The target was a Txe/YoeB family addiction module toxin from Actinomycetota.

Target sequence: MPALTSIFFTHQAIADLEYWGKHNPDRLVKIGQLIDDAMKNPRKGIGLPKPLKYSLEGLWSRRITLEHRLVYSFDKTTLNIIQARHHYEDL

Starting nanobody, numbered sequentially along the chain: QVQLVESGGGLVRTGGSLRLSCAASGSRIRIFRAKWYRQAPGLQREWIATIELSGETTYASSVEGRFTGSRENEETVYLYLNNLEPEDTAVYYCEVRFLFSKETYWGQGTQVTVSS

Computed backbone of the complex, before any changes:
Amino acid sequence: MPALTSIFFTHQAIADLEYWGKHNPDRLVKIGQLIDDAMKNPRKGIGLPKPLKYSLEGLWSRRITLEHRLVYSFDKTTLNIIQARHHYEDL
Amino acid sequence: QVQLVESGGGLVRTGGSLRLSCAASGSRIRIFRAKWYRQAPGLQREWIATIELSGETTYASSVEGRFTGSRENEETVYLYLNNLEPEDTAVYYCEVRFLFSKETYWGQGTQVTVSS
């Protein structure tokens, strides 16, 4: 799969990134690494990428920490960052 | 290599307006937080505005109501200066922290001169 060329952040993702930048900048740096890697190949790489199931089908996660996940989707060109804090708890 | 360029300064009369720009250049650059400062001759550098990742803005009391900060896009922020007075004469600087970075960067400054 060719590398993605565009990135989009939801309002929730922006709020999550602002939280990390204020409270734990090292985690923001880690999130950047996960995003860069996902742009190269959204289905494999660092952070244990996994497709999500059921009501979250079509979304993917990568591990930021034990408690926090980067949740995203993608198409041919764009990586969509859905959230970058907490677990996907609406399951 | 990341670069910051402030622009939009100049000479205006009392009551005039200017728009300052702080533009970042580089691959996949996004501003996490921008702050505007100014420094008049012989004085300490003064914080005047903060622009958050979300677009939320805060201001020093000395400029609130007259100055407006905004985010144009991922790489550029503005500072709108309205109802300028001679006391607003200073070099204006932006300080930027990029998304996914812990470090901050300063631009070189842009001169604003308000004549009576």

Every structure and outcome here was computed, and none was measured in a laboratory.

The first variant put leucine in place of the binder's Glu52 and methionine in place of Lys102. Glu52 had paired with target Lys22 while lying near the like-charged Glu18, and Lys102 had touched target Pro25 and paired with Asp26. Computed against the starting design, the outcome was negative for binding. The binder shifted, bringing Leu52 to target Gly58 and Met102 to target Leu59. Losing both salt bridges may have loosened the original placement in this background.

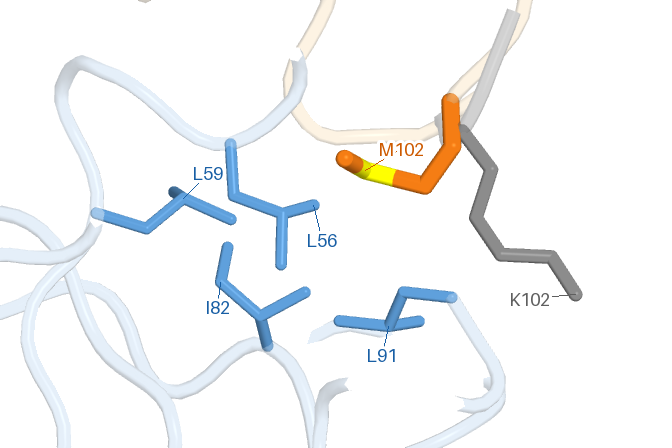
Methionine (orange) in place of Lys102 (gray), with target Leu56, Leu59, Ile82 and Leu91 (blue) and the old binder laid onto the new pose. Only one of the repeated predictions is pictured each time, with dashes for its possible hydrogen bonds; the discussion ignores those that don't recur across predictions.

Next came tyrosine in place of Arg30 and threonine in place of Arg97. Arg30 had rested on target Phe9, while Arg97 had touched target Pro25 and hydrogen-bonded to the Gly21 backbone. Against the running best, still the starting design, this variant lost heavily on predicted affinity. It could not be placed reliably, leaving no new contacts to explain why.

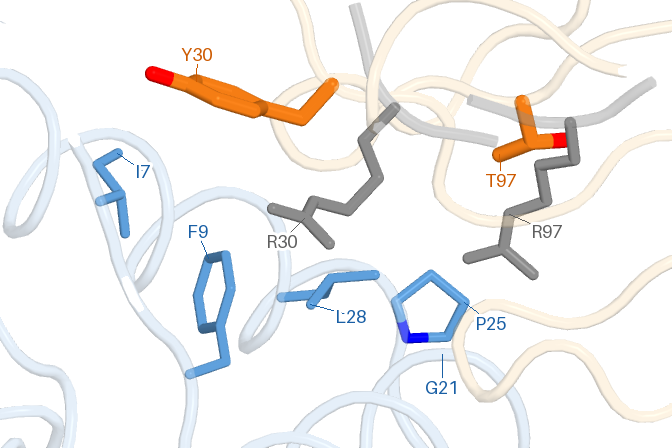
Tyrosine in place of Arg30 and threonine in place of Arg97, with target Phe9, Gly21 and Pro25.

Arginine in place of Glu52, the partner of target Lys22, came with isoleucine in place of Phe100, which had contacted target Leu28, Ile31, Gly32 and Ile35. The change seemed to hurt predicted binding badly, and no dependable arrangement emerged. Isoleucine may cover that hydrophobic surface less well than a ring, or arginine may repel the target's lysine.

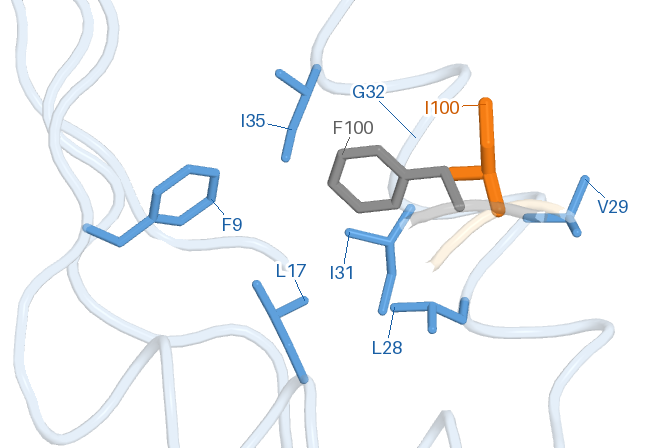
Isoleucine in place of Phe100, laid onto the earlier pose, with target Leu28, Ile31, Gly32 and Ile35.

Another variant combined glutamate in place of Arg33, which had no stable target contact, with leucine in place of Glu52, near target Glu18 and Lys22. Modelled binding was enhanced, and this became the running best. Leu52 lay against target Glu18, and binder Leu53 gained a backbone hydrogen bond to the same residue. Binder Arg30 also bonded to the backbone of target Ile7, and binder Phe32 reached target Leu17. Relief of repulsion near Glu18 is a plausible cause, although Glu33, still without a contact, may have contributed indirectly.

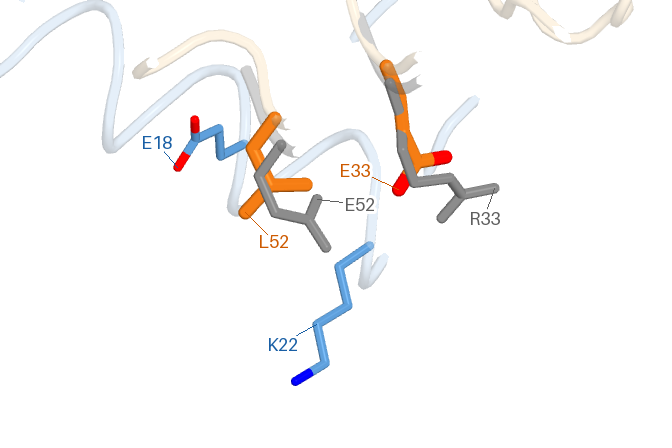
Glutamate in place of Arg33 and leucine in place of Glu52, with target Glu18 and Lys22.

Glutamate then went back in place of Leu52, beside target Glu18, along with leucine in place of Phe100, whose contacts now included target Phe9. Interaction with the target was predicted to be strongly disfavoured, and the binder's position became uncertain. Restored repulsion and the missing ring could both have mattered.

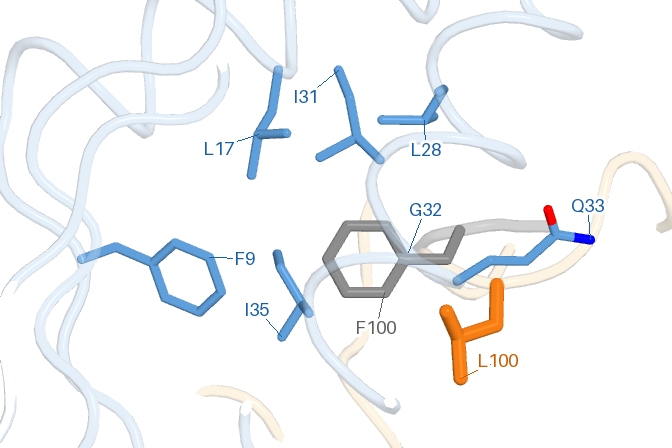
Leucine in place of Phe100, with target Phe9, Leu28, Ile31 and Ile35.

Threonine in place of Arg97 was next paired with methionine in place of Lys102. Arg97 had bonded to the backbone of target Gly21, and Lys102 had touched target Pro25 and Val29 and paired with Asp26. The computed outcome was positive for binding, so both mutations joined the running best. Thr97 made no lasting contact, while binder Met102 and Leu99 settled against target Leu28. Nonpolar contact there may have outweighed the lost polar bonds and some lost packing elsewhere. Both mutations had appeared in losing variants, which shows how much the accompanying changes can matter.

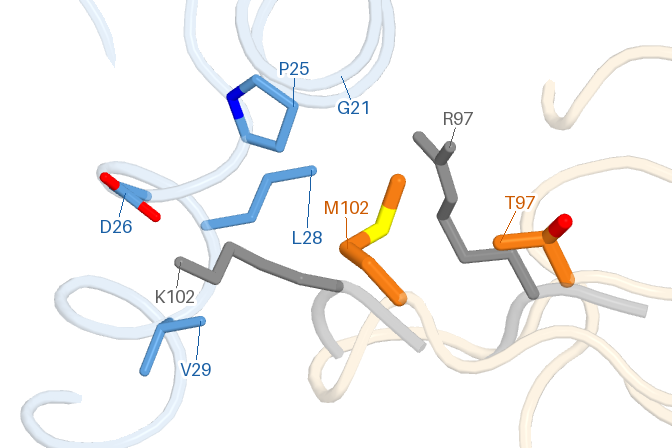
Threonine in place of Arg97 and methionine in place of Lys102, with target Gly21, Pro25, Asp26 and Leu28.

Valine in place of Ile29 and aspartate in place of Glu103 altered two binder residues with no consistent target contact. Against the running best, the variant roughly tied on predicted affinity and was not kept. The new residues did not engage the target either, probably explaining why shortening them mattered little.

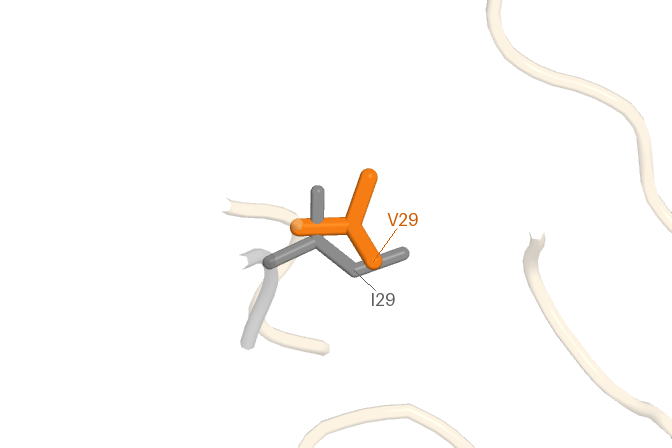
Valine in place of Ile29, with no target residue close enough to draw.

Serine in place of Arg28 came with leucine in place of Ser54. Arg28 had only grazed target Thr5 and Met39, whereas Ser54 had hydrogen-bonded to target Glu18 through both backbone and side chain. In the prediction, the change seemed to hurt greatly. Ser28 made no stable contact, and Leu54 touched target Ile14, Ala15 and Glu18 but kept only the backbone bond. The added packing probably could not replace a hydroxyl bonded to a carboxylate, though the two mutations were not separated.

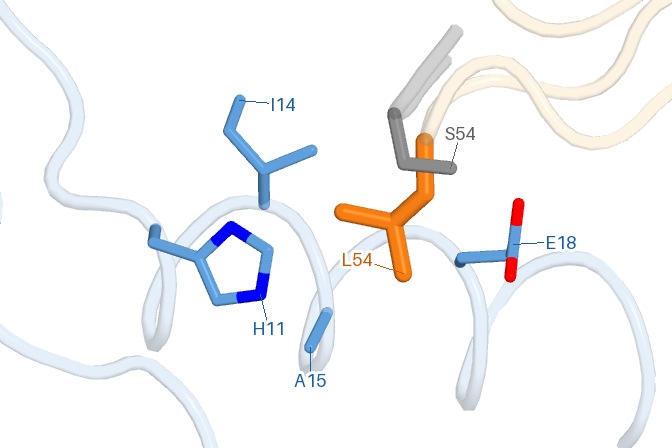
Leucine in place of Ser54, with target His11, Ile14, Ala15 and Glu18.

The next variant carried asparagine in place of Leu52, by now only brushing target Glu18, and proline in place of Leu99, which had leaned on target Leu28. Modelled binding was sharply diminished, with no trustworthy placement. Proline restricts the backbone and may have distorted the CDR3 loop carrying Phe100, although asparagine could share the blame.

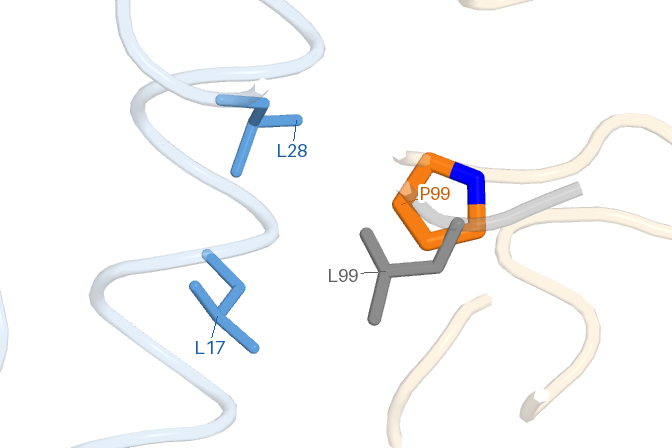
Proline in place of Leu99, laid onto the earlier pose, with target Leu17 and Leu28.

Phenylalanine in place of Leu53 was combined with tyrosine in place of Phe100. Leu53 had nestled against target Ile14, Leu17 and Glu18, and Phe100 against target Phe9, Leu17, Leu28, Ile31, Gly32 and Ile35. The interaction was expected to be heavily disfavoured, and no clear complex emerged. Extra bulk at position 53 or a hydroxyl in nonpolar surroundings could be responsible.

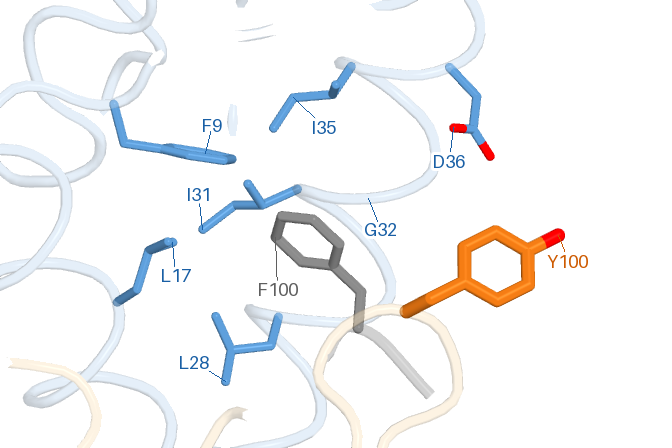
Tyrosine in place of Phe100, laid onto the earlier pose, with target Phe9, Leu17, Ile35 and Asp36.

Tyrosine in place of Phe100, in that same hydrophobic patch, was then tried with valine in place of Arg30, the neighbour of target Phe9. The computed outcome was strongly negative for binding, with the geometry unresolved. Besides any cost of burying a hydroxyl, valine may be too short to reach the target's ring.

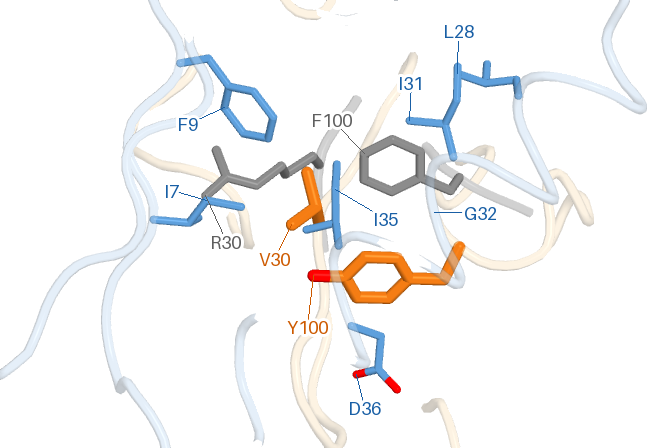
Valine in place of Arg30 and tyrosine in place of Phe100, with target Ile7, Phe9, Leu28 and Ile35.

Valine in place of Leu53 and threonine in place of Phe100 shrank two side chains that had both touched target Leu17. Against the running best, the variant lost by a wide margin on predicted affinity and had no reliable position. Small, polar threonine would probably leave much of the hydrophobic patch uncovered.

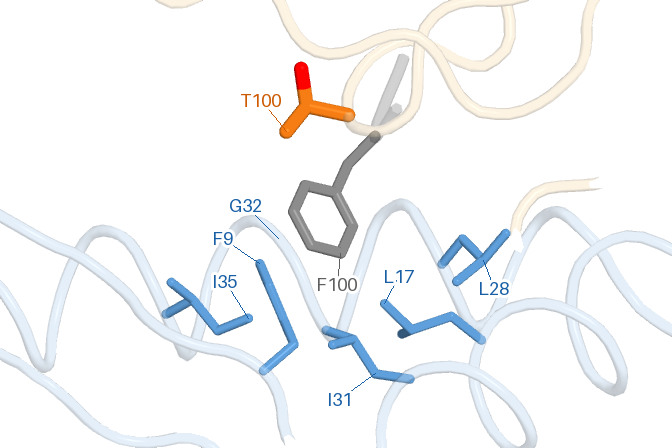
Threonine in place of Phe100, laid onto the earlier pose, with target Phe9, Leu17, Leu28 and Ile31.

Lysine in place of Arg30, beside target Phe9, came with isoleucine in place of Leu53, beside target Ile14, Leu17 and Glu18. The change seemed to hurt modelled binding severely, leaving the interface undefined. Since charge and hydrophobicity were conserved, shape may matter here, whether arginine's flat tip or leucine's branching.

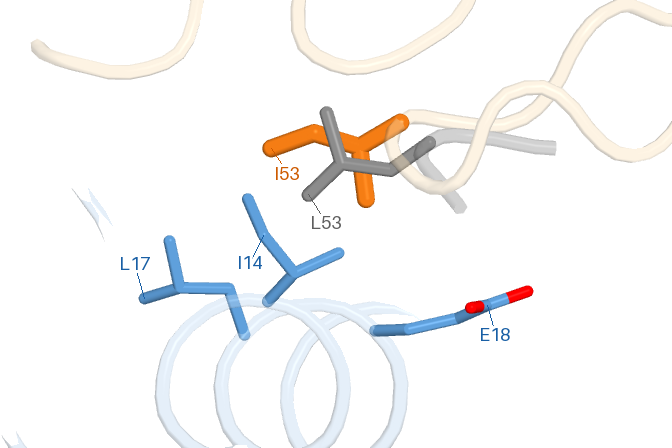
Isoleucine in place of Leu53, with target Ile14, Leu17 and Glu18.

Phenylalanine in place of Leu53 returned alongside aspartate in place of Phe100, again changing two contacts with target Leu17 and its surroundings. Predicted binding was greatly diminished, and no credible placement was found. Burying a charge among nonpolar residues is usually costly, though crowding at position 53 was also possible.

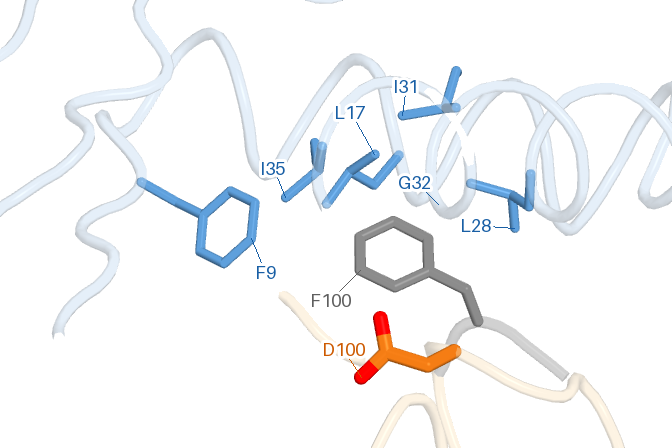
Aspartate in place of Phe100, laid onto the earlier pose, with target Phe9, Leu17, Ile31 and Ile35.

Histidine in place of Arg28, which had skimmed target Thr5 and Met39, accompanied valine in place of Leu53, which had met target Ile14, Leu17 and Glu18. The interaction was predicted to be disfavoured. His28 lightly touched target Thr5, and Val53 lost both the Leu17 contact and the backbone bond to Glu18. Binder Glu56 also came close to that target glutamate. Valine's shorter reach and the new repulsion were likely contributors.

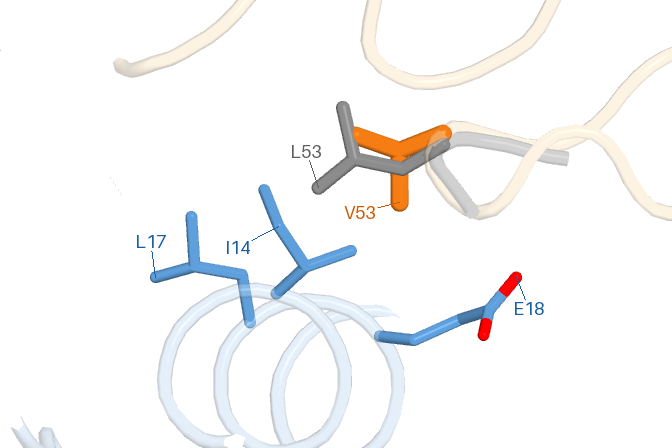
Valine in place of Leu53, with target Ile14, Leu17 and Glu18.

Glycine in place of Arg28, marginally in touch with target Thr5 and Met39, was paired with isoleucine in place of Phe98, which had no persistent contact. The computed outcome was positive for binding, and both mutations entered the running best. Neither new residue engaged the target, although binder Leu52 regained contact with target Glu18. The contacts do not really explain the gain, which may reflect altered loop shape.

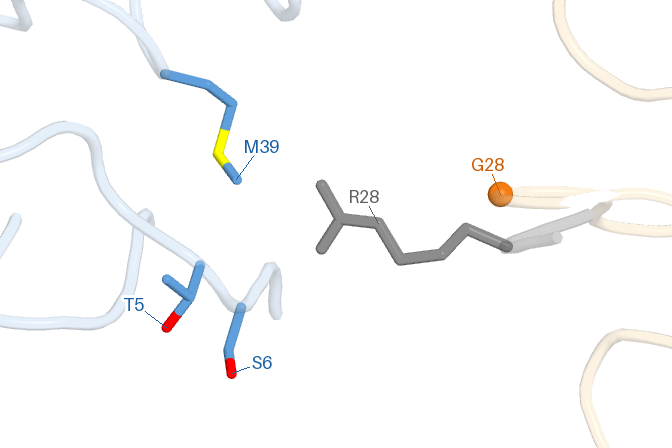
Glycine in place of Arg28, with target Thr5, Ser6 and Met39.

Leucine in place of Phe32 came with valine in place of Leu52. Phe32 had spanned target Leu17, Glu18, Gly21 and Leu28, and Leu52 had touched target Glu18. Against the running best, this variant lost badly on predicted affinity and could not be positioned with confidence. A flat ring may suit the space over a helical glycine better than leucine does, but valine's share is unknown.

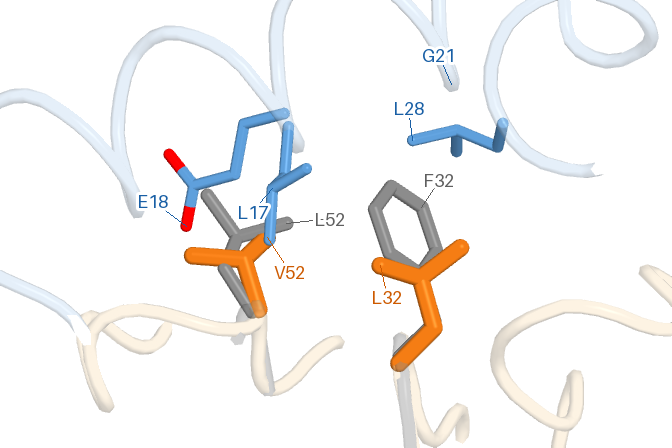
Leucine in place of Phe32 and valine in place of Leu52, laid onto the earlier pose, with target Leu17, Glu18, Gly21 and Leu28.

The overall best design carried Gly28, Glu33, Leu52, Thr97, Ile98 and Met102. It had a confidently modelled interface and was predicted to bind far better than the starting nanobody.

Final sequence: QVQLVESGGGLVRTGGSLRLSCAASGSGIRIFEAKWYRQAPGLQREWIATILLSGETTYASSVEGRFTGSRENEETVYLYLNNLEPEDTAVYYCEVTILFSMETYWGQGTQVTVSS

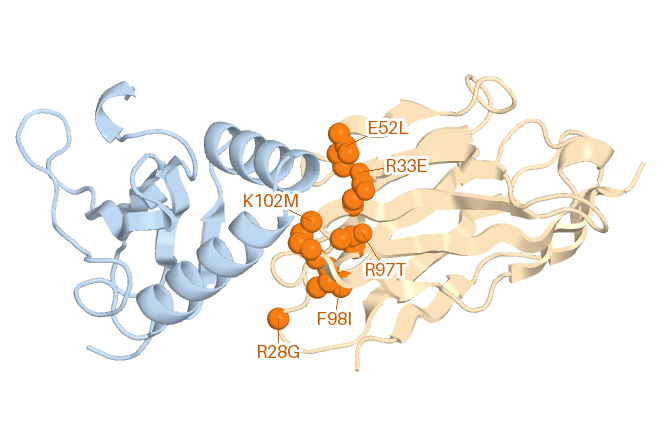
The final complex, with the target pale blue, the binder pale orange and the mutated side chains as orange spheres.

The predictions favour a binder that covers the target's hydrophobic helical surface while hydrogen-bonding to its Glu18. On the binder, that means phenylalanine at 100 for the patch around target Ile31, phenylalanine at 32 over target Gly21, leucine at 53 against target Ile14 and Leu17, and arginine at 30 against target Phe9. The nonpolar binder residues Leu99 and Met102 suit target Leu28, while target Glu18 appears best served by a hydroxyl at binder position 54 and an uncharged leucine at 52.

The predictions discourage acidic residues near target Glu18, proline at binder position 99, and even conservative replacements of binder Arg30, Phe32, Leu53 or Phe100. Because the mutations came in pairs, these preferences remain inferences, best supported where different replacements repeatedly lost, as at Leu53 and Phe100.